# A helical minibinder against a Rieske protein

The target is a Rieske (2Fe-2S) protein from Planctomycetota.

Target sequence: MFLRPRRATKSGAMEMVAPYRVNELRPDSEGNWPPPFNFGGKPCMVVVTPDGEVLAFNAICTHLDCTVLYRPGESDIFCPCHNGVYDLHGRNISGPPPRPLEQYKVTLRGTPGQEEIIVSRSS

The starting design is an 88-residue minibinder: MSRRRRRRRRARRAARQMLRLLRKYGSRLTPNELFMQFYTIMSREFPGAPPSARKRVARRLVALYRRSPEAFRRESEDLLEEAAELDQ

Binder helix 2 lies across the site, with Met36 and Tyr39 against the target's Pro35, Glu33 against its Leu69 and Pro80, and Gln37 and Thr40 hydrogen-bonding to its Thr67. From helix 1, Tyr25 and Arg28 reach the target's Cys81 region, while Lys55 on helix 3 also meets its Pro35.

All structures and binding effects here are computed estimates that only experiments could confirm. Each round mutates the baseline, the best binder so far.

## Along helix 2

Round 1 makes Glu33→Leu, and predicted affinity is lower. Glutamate lies against the target's Leu69 and Pro80, which might seem to suit leucine, but the variant cannot be placed reliably, so the cause is unclear.

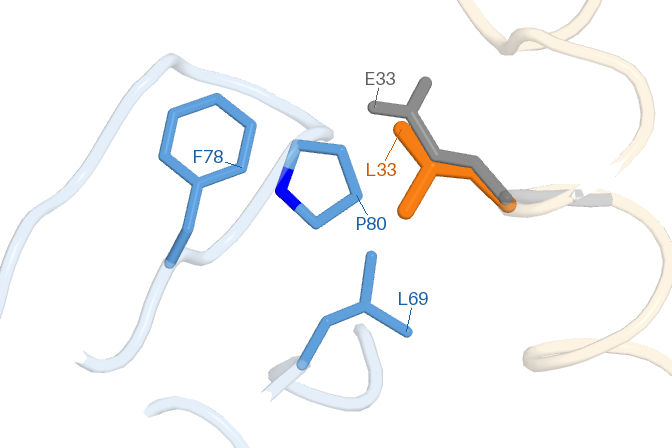
Glu33→Leu, laid onto the earlier pose near target Leu69, Phe78 and Pro80, with the old side chain gray, the new one orange and target residues blue. In every panel, a dashed line is a polar contact in that particular model; some don't hold up in repeat predictions, and the text doesn't count them.

Round 2 pairs Tyr39→His with Arg44→Ile and comes out ahead in the prediction, becoming the baseline. Histidine keeps tyrosine's contact with the target's Pro35. Whereas arginine only grazed the target's Gly41, isoleucine nestles against its Asn38 and Pro43 and forms a backbone hydrogen bond to Asn38. A compact nonpolar side chain plausibly fits better here, though either mutation could be responsible.

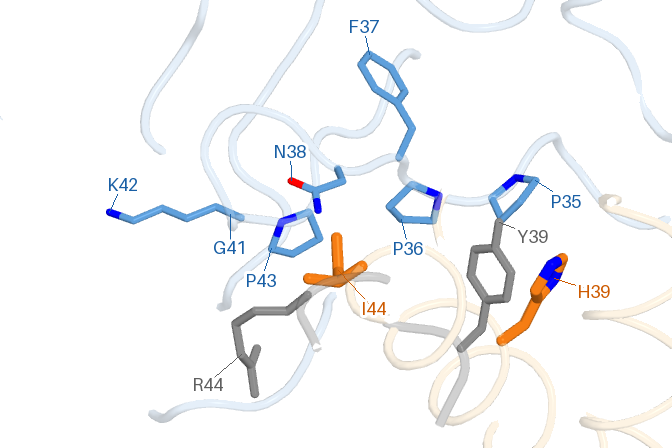
Arg44→Ile and Tyr39→His beside target Pro35, Asn38, Gly41 and Pro43.

## The target's Cys81 loop and Asn38 strand

With Tyr25→Gln and Asn32→Asp, round 3 underperforms in silico. The tyrosine ring covers the target's Cys66, Cys81 and His82, while glutamine reaches only Cys81. Binder position 32 loses a faint contact, the pose shifts, and Ile44's hydrogen bond disappears.

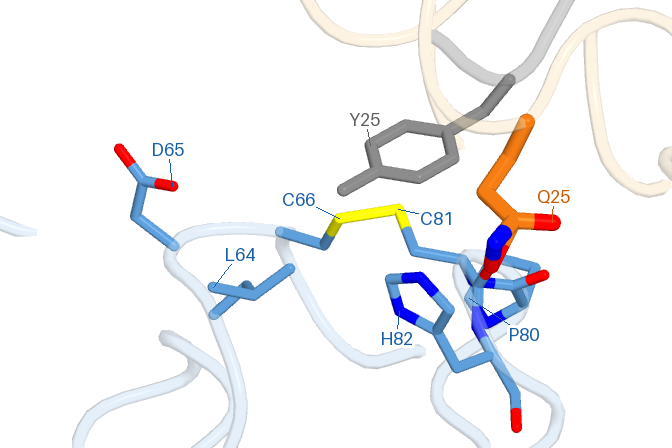
Tyr25→Gln near target Cys66, Cys81 and His82.

Round 4, Tyr25→Glu with Ile44→Leu, is predicted to bind worse. Glutamate also retains only the target's Cys81, suggesting that a flexible polar chain replaces the ring poorly. Leucine stays against the target's Asn38 and Pro43 and adds Phe37, but lacks the backbone hydrogen bond.

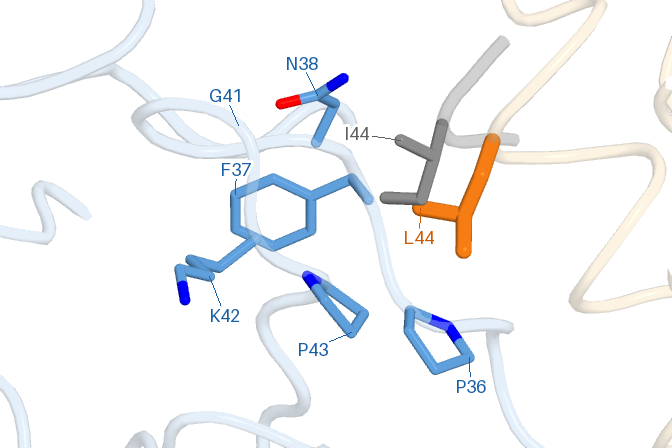
Ile44→Leu beside target Phe37, Asn38 and Pro43.

Tyr25→Trp and Ser43→Tyr leave round 5 far behind in the prediction. No dependable pose emerges. Both side chains grow, and serine was already skimming the target's Pro35, Pro36 and Asn38, so crowding at either position is possible.

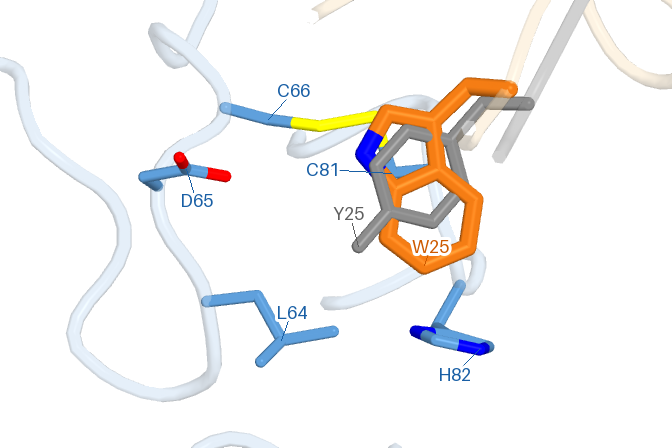
Tyr25→Trp near target Cys66, Cys81 and His82.

Round 6 makes Leu29→Val alone, and predicted affinity is much lower. Leucine rests on the target's Pro80 from the loop between the binder's first two helices. The shorter valine may miss that contact or disturb the loop, but its placement is too uncertain to tell.

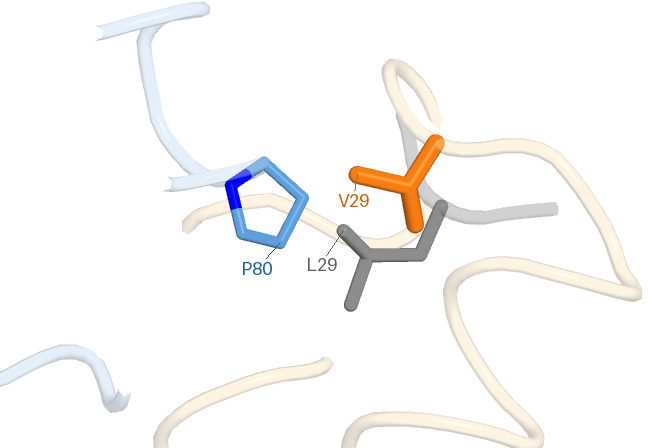
Leu29→Val beside target Pro80.

In round 7, Arg28→Gln with His39→Phe underperforms in silico. Arginine donates a hydrogen bond to the backbone of the target's Cys81, which the shorter glutamine hardly reaches. Phenylalanine keeps the contact with target Pro35, while binder Lys55 loses a salt bridge to target Asp28.

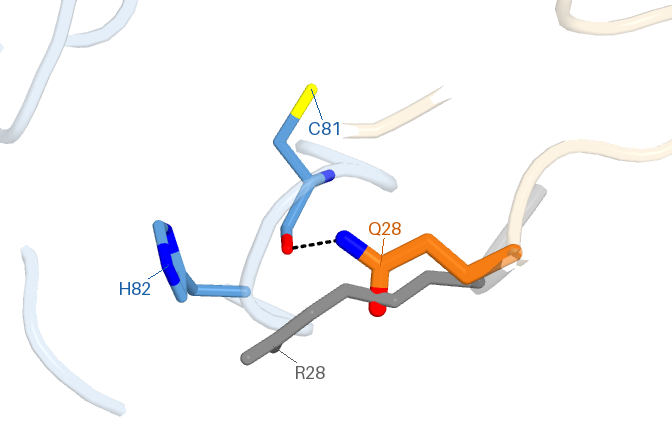
Arg28→Gln near target Cys81 and His82.

Ile44→Tyr, in round 8, is predicted to bind far worse. Isoleucine fits against the target's Asn38 and Pro43, whereas the variant finds no convincing pose. The aromatic ring may be too bulky for this spot.

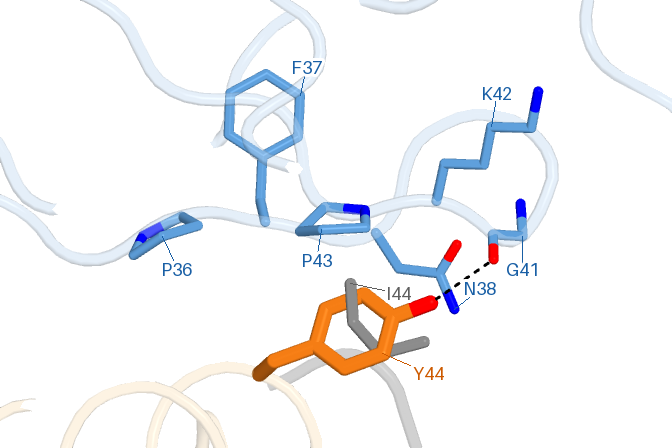
Ile44→Tyr near target Asn38, Gly41 and Pro43.

Round 9 combines Lys24→Arg and Arg28→Phe and comes out behind in the prediction. Lysine's salt bridge to the target's Asp65 fades to a glancing contact. Phenylalanine has no side-chain donor for the target's Cys81 backbone, so that hydrogen bond goes too, and binder Tyr25 slips off target Cys66.

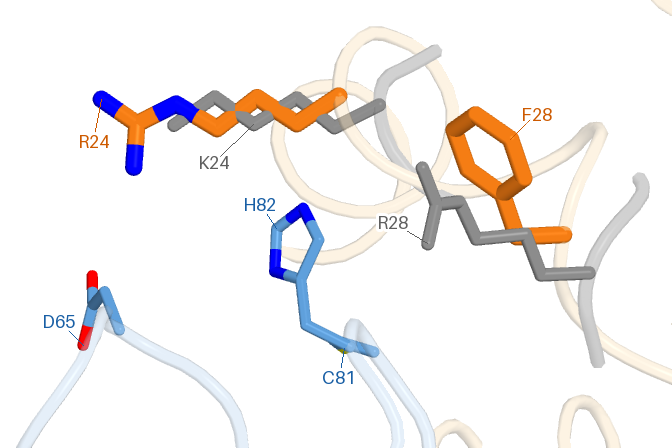
Arg28→Phe and Lys24→Arg near target Asp65, Cys81 and His82.

For round 10, Tyr25→His with Thr40→Val, predicted affinity is lower. The smaller ring keeps the target's Cys66 and Cys81 but misses His82. Valine preserves threonine's contacts with the target's Pro36 and Thr67, though it lacks a hydroxyl. Either mutation could carry the cost.

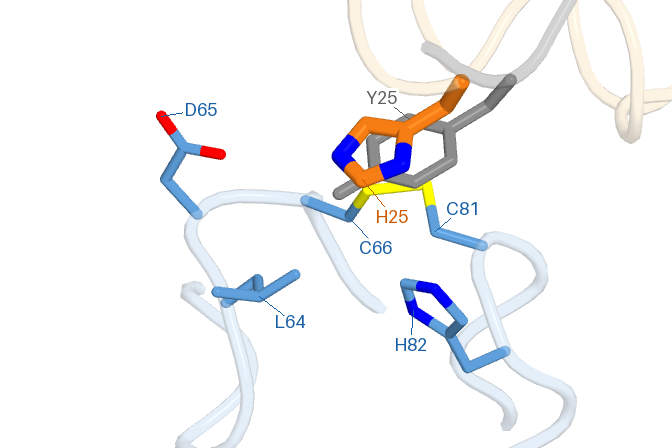
Tyr25→His beside target Cys66, Cys81 and His82.

## The target's Pro35 patch and the interface rim

Round 11 introduces Met36→Ala and His39→Phe and is predicted to bind worse. The binder still meets the target's Leu69 and Pro35 at these positions, so the contacts offer no clear explanation. Alanine may simply fill too little space.

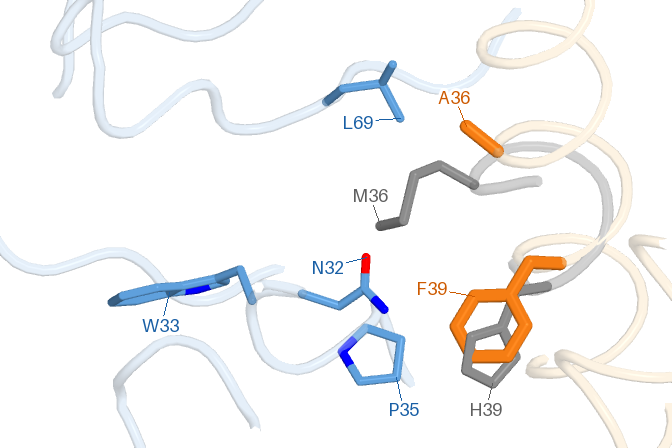
Met36→Ala and His39→Phe near target Pro35 and Leu69.

Arg59→Gly leaves predicted affinity about the same in round 12, and the baseline stands. Helix 3 loses a salt bridge to the target's Glu30, while binder Ser43 and Ile44 gain contacts. The bridge may contribute little, as is common for exposed charge pairs.

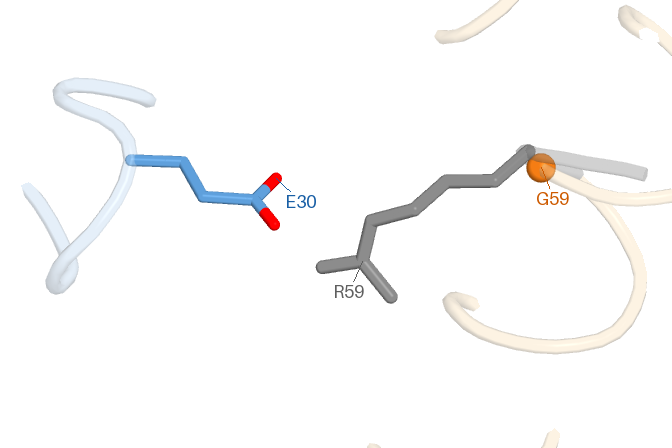
Arg59→Gly near target Glu30.

Round 13, Ile44→Leu with Arg59→Lys, is roughly level in silico and is not kept. Lysine preserves the bridge to the target's Glu30. Leucine retains isoleucine's contacts, this time including the hydrogen bond, and adds target Lys42. This points toward Tyr25→Glu as the likelier liability in round 4.

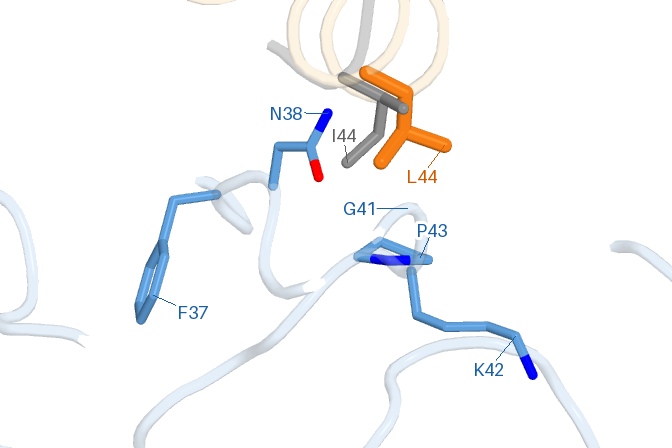
Ile44→Leu beside target Asn38, Lys42 and Pro43.

With Leu21→Ile and Lys24→Glu, round 14 is predicted to bind about as well as the baseline, which stays. Binder position 21 remains marginal, brushing the target's Asp65 instead of Cys66 and Cys81. The charge reversal removes the salt bridge to Asp65, so that pair also looks dispensable.

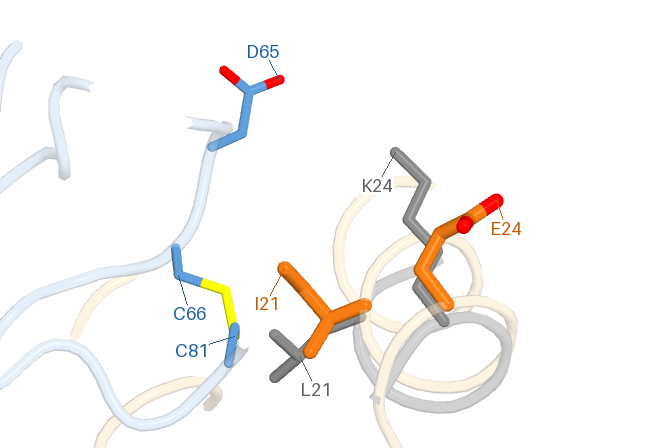
Leu21→Ile and Lys24→Glu near target Asp65, Cys66 and Cys81.

Round 15 makes His39→Met, which outperforms in silico and becomes the baseline. Both residues touch the target's Pro35, but flexible, nonpolar methionine may mould to the proline ring better. Nearby, binder Met36 regains Pro35, Ser43 hydrogen-bonds to the target's Pro36 backbone, and Ile44 reaches its Lys42.

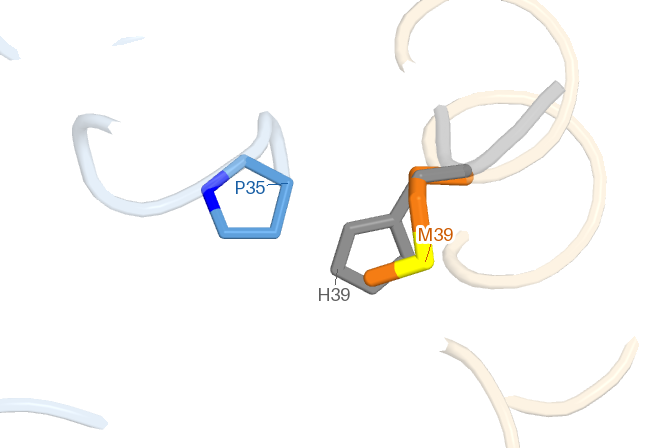
His39→Met beside target Pro35.

## Where helices 1 and 2 meet the target

Round 16 joins Tyr25→Gln to Met36→Leu, and predicted affinity is much lower. Glutamine again gives up the target's Cys66 and His82, while leucine keeps its Leu69 but loses Pro35. Thinning two parts of the interface at once may explain the size of the drop.

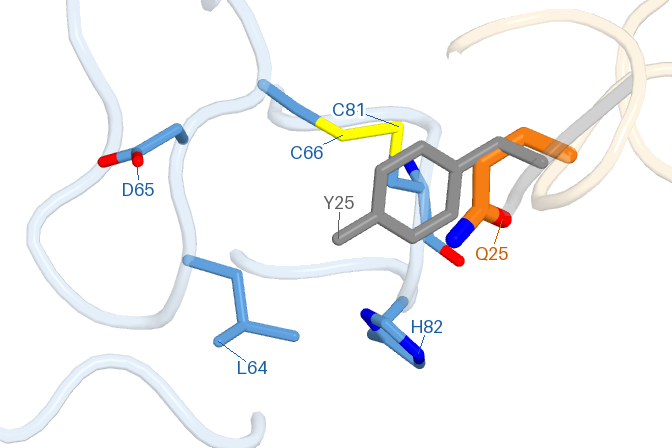
Tyr25→Gln near target Cys66, Cys81 and His82.

Leu21→Phe with Ile44→Val finishes about even in the prediction in round 17 and is not adopted. Phenylalanine makes fuller contact than leucine, settling against the target's Cys66 and Cys81. The smaller valine keeps the backbone hydrogen bond but otherwise meets only target Pro43. Gain and loss may cancel.

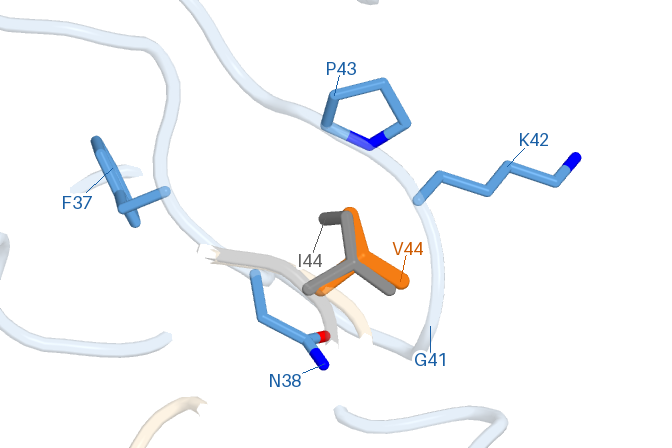
Ile44→Val beside target Asn38, Lys42 and Pro43.

Round 18 makes Met36→Val and Glu77→Tyr, is predicted to bind better, and becomes the baseline. Valine keeps the target's Leu69 and trades Pro35 for Pro36 and Thr67. Binder Thr40 regains its hydrogen bond to Thr67, and the backbone bond to target Asn38 passes from Ile44 to Ser43. Valine's short, branched shape may seat the helix better. Position 77, on helix 4, has no lasting target contact before or after, but an indirect contribution cannot be excluded.

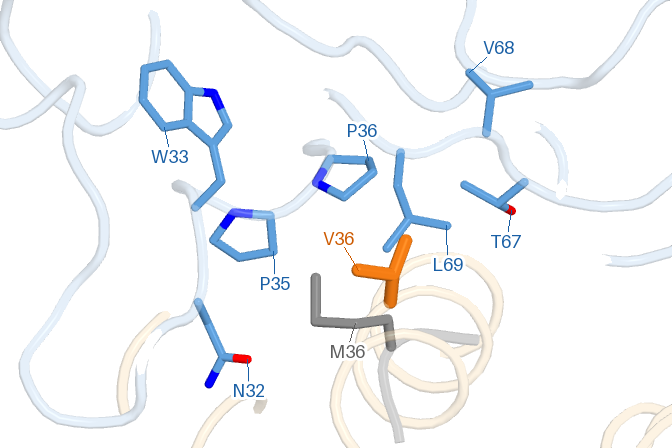
Met36→Val near target Pro35, Pro36, Thr67 and Leu69.

In round 19, Met39→His with Glu75→Gln comes out behind in the prediction. Histidine still touches the target's Pro35, but binder Ser43 and Pro47 lose contact with the target's Phe37 and Asn38, respectively. Position 75 stays off the interface, and the result agrees with round 15's preference for methionine.

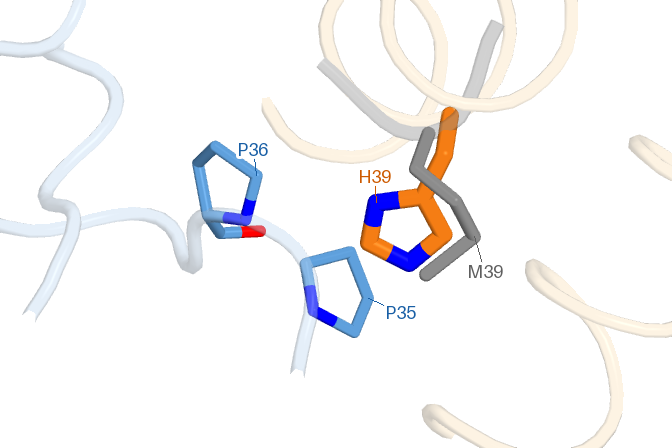
Met39→His beside target Pro35 and Pro36.

## The resulting design

The best design is that of round 18, carrying Met36→Val, Tyr39→Met, Arg44→Ile and Glu77→Tyr. It is predicted to bind far better than the start, with a confidently modelled interface.

Final sequence: MSRRRRRRRRARRAARQMLRLLRKYGSRLTPNELFVQFMTIMSIEFPGAPPSARKRVARRLVALYRRSPEAFRRESYDLLEEAAELDQ

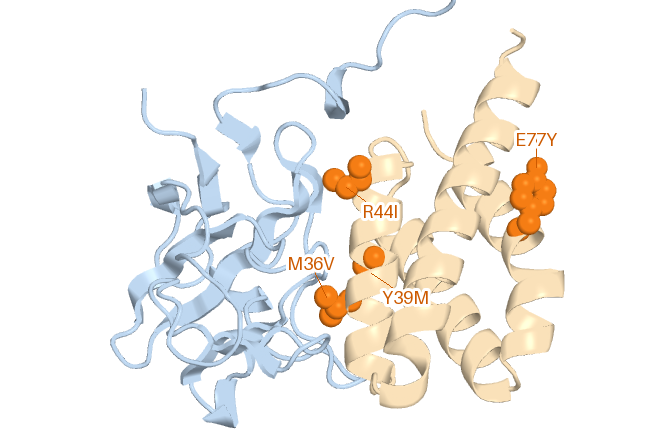
The final complex, with the target pale blue, the binder pale orange and side chains that differ from the start as orange spheres.

## What this target wants

The predictions favor modest nonpolar side chains along binder helix 2: valine at 36 against the target's Pro36, Thr67 and Leu69, methionine at 39 on its Pro35, and isoleucine or leucine at 44 by its Pro43. Between them, binder Gln37 and Thr40 supply hydrogen bonds to the target's Thr67.

Around the target's Cys81 loop, they favor keeping the binder's Tyr25 for broad ring contact, Arg28 as a hydrogen-bond donor, and Leu29 and Glu33 against target Pro80. The evidence for Tyr25 and Arg28 comes only from paired mutations. The rim salt bridges from binder positions 24 and 59 appear optional.

The predictions argue against tyrosine at binder position 44, valine at 29, leucine at 33 and flexible polar replacements for Tyr25.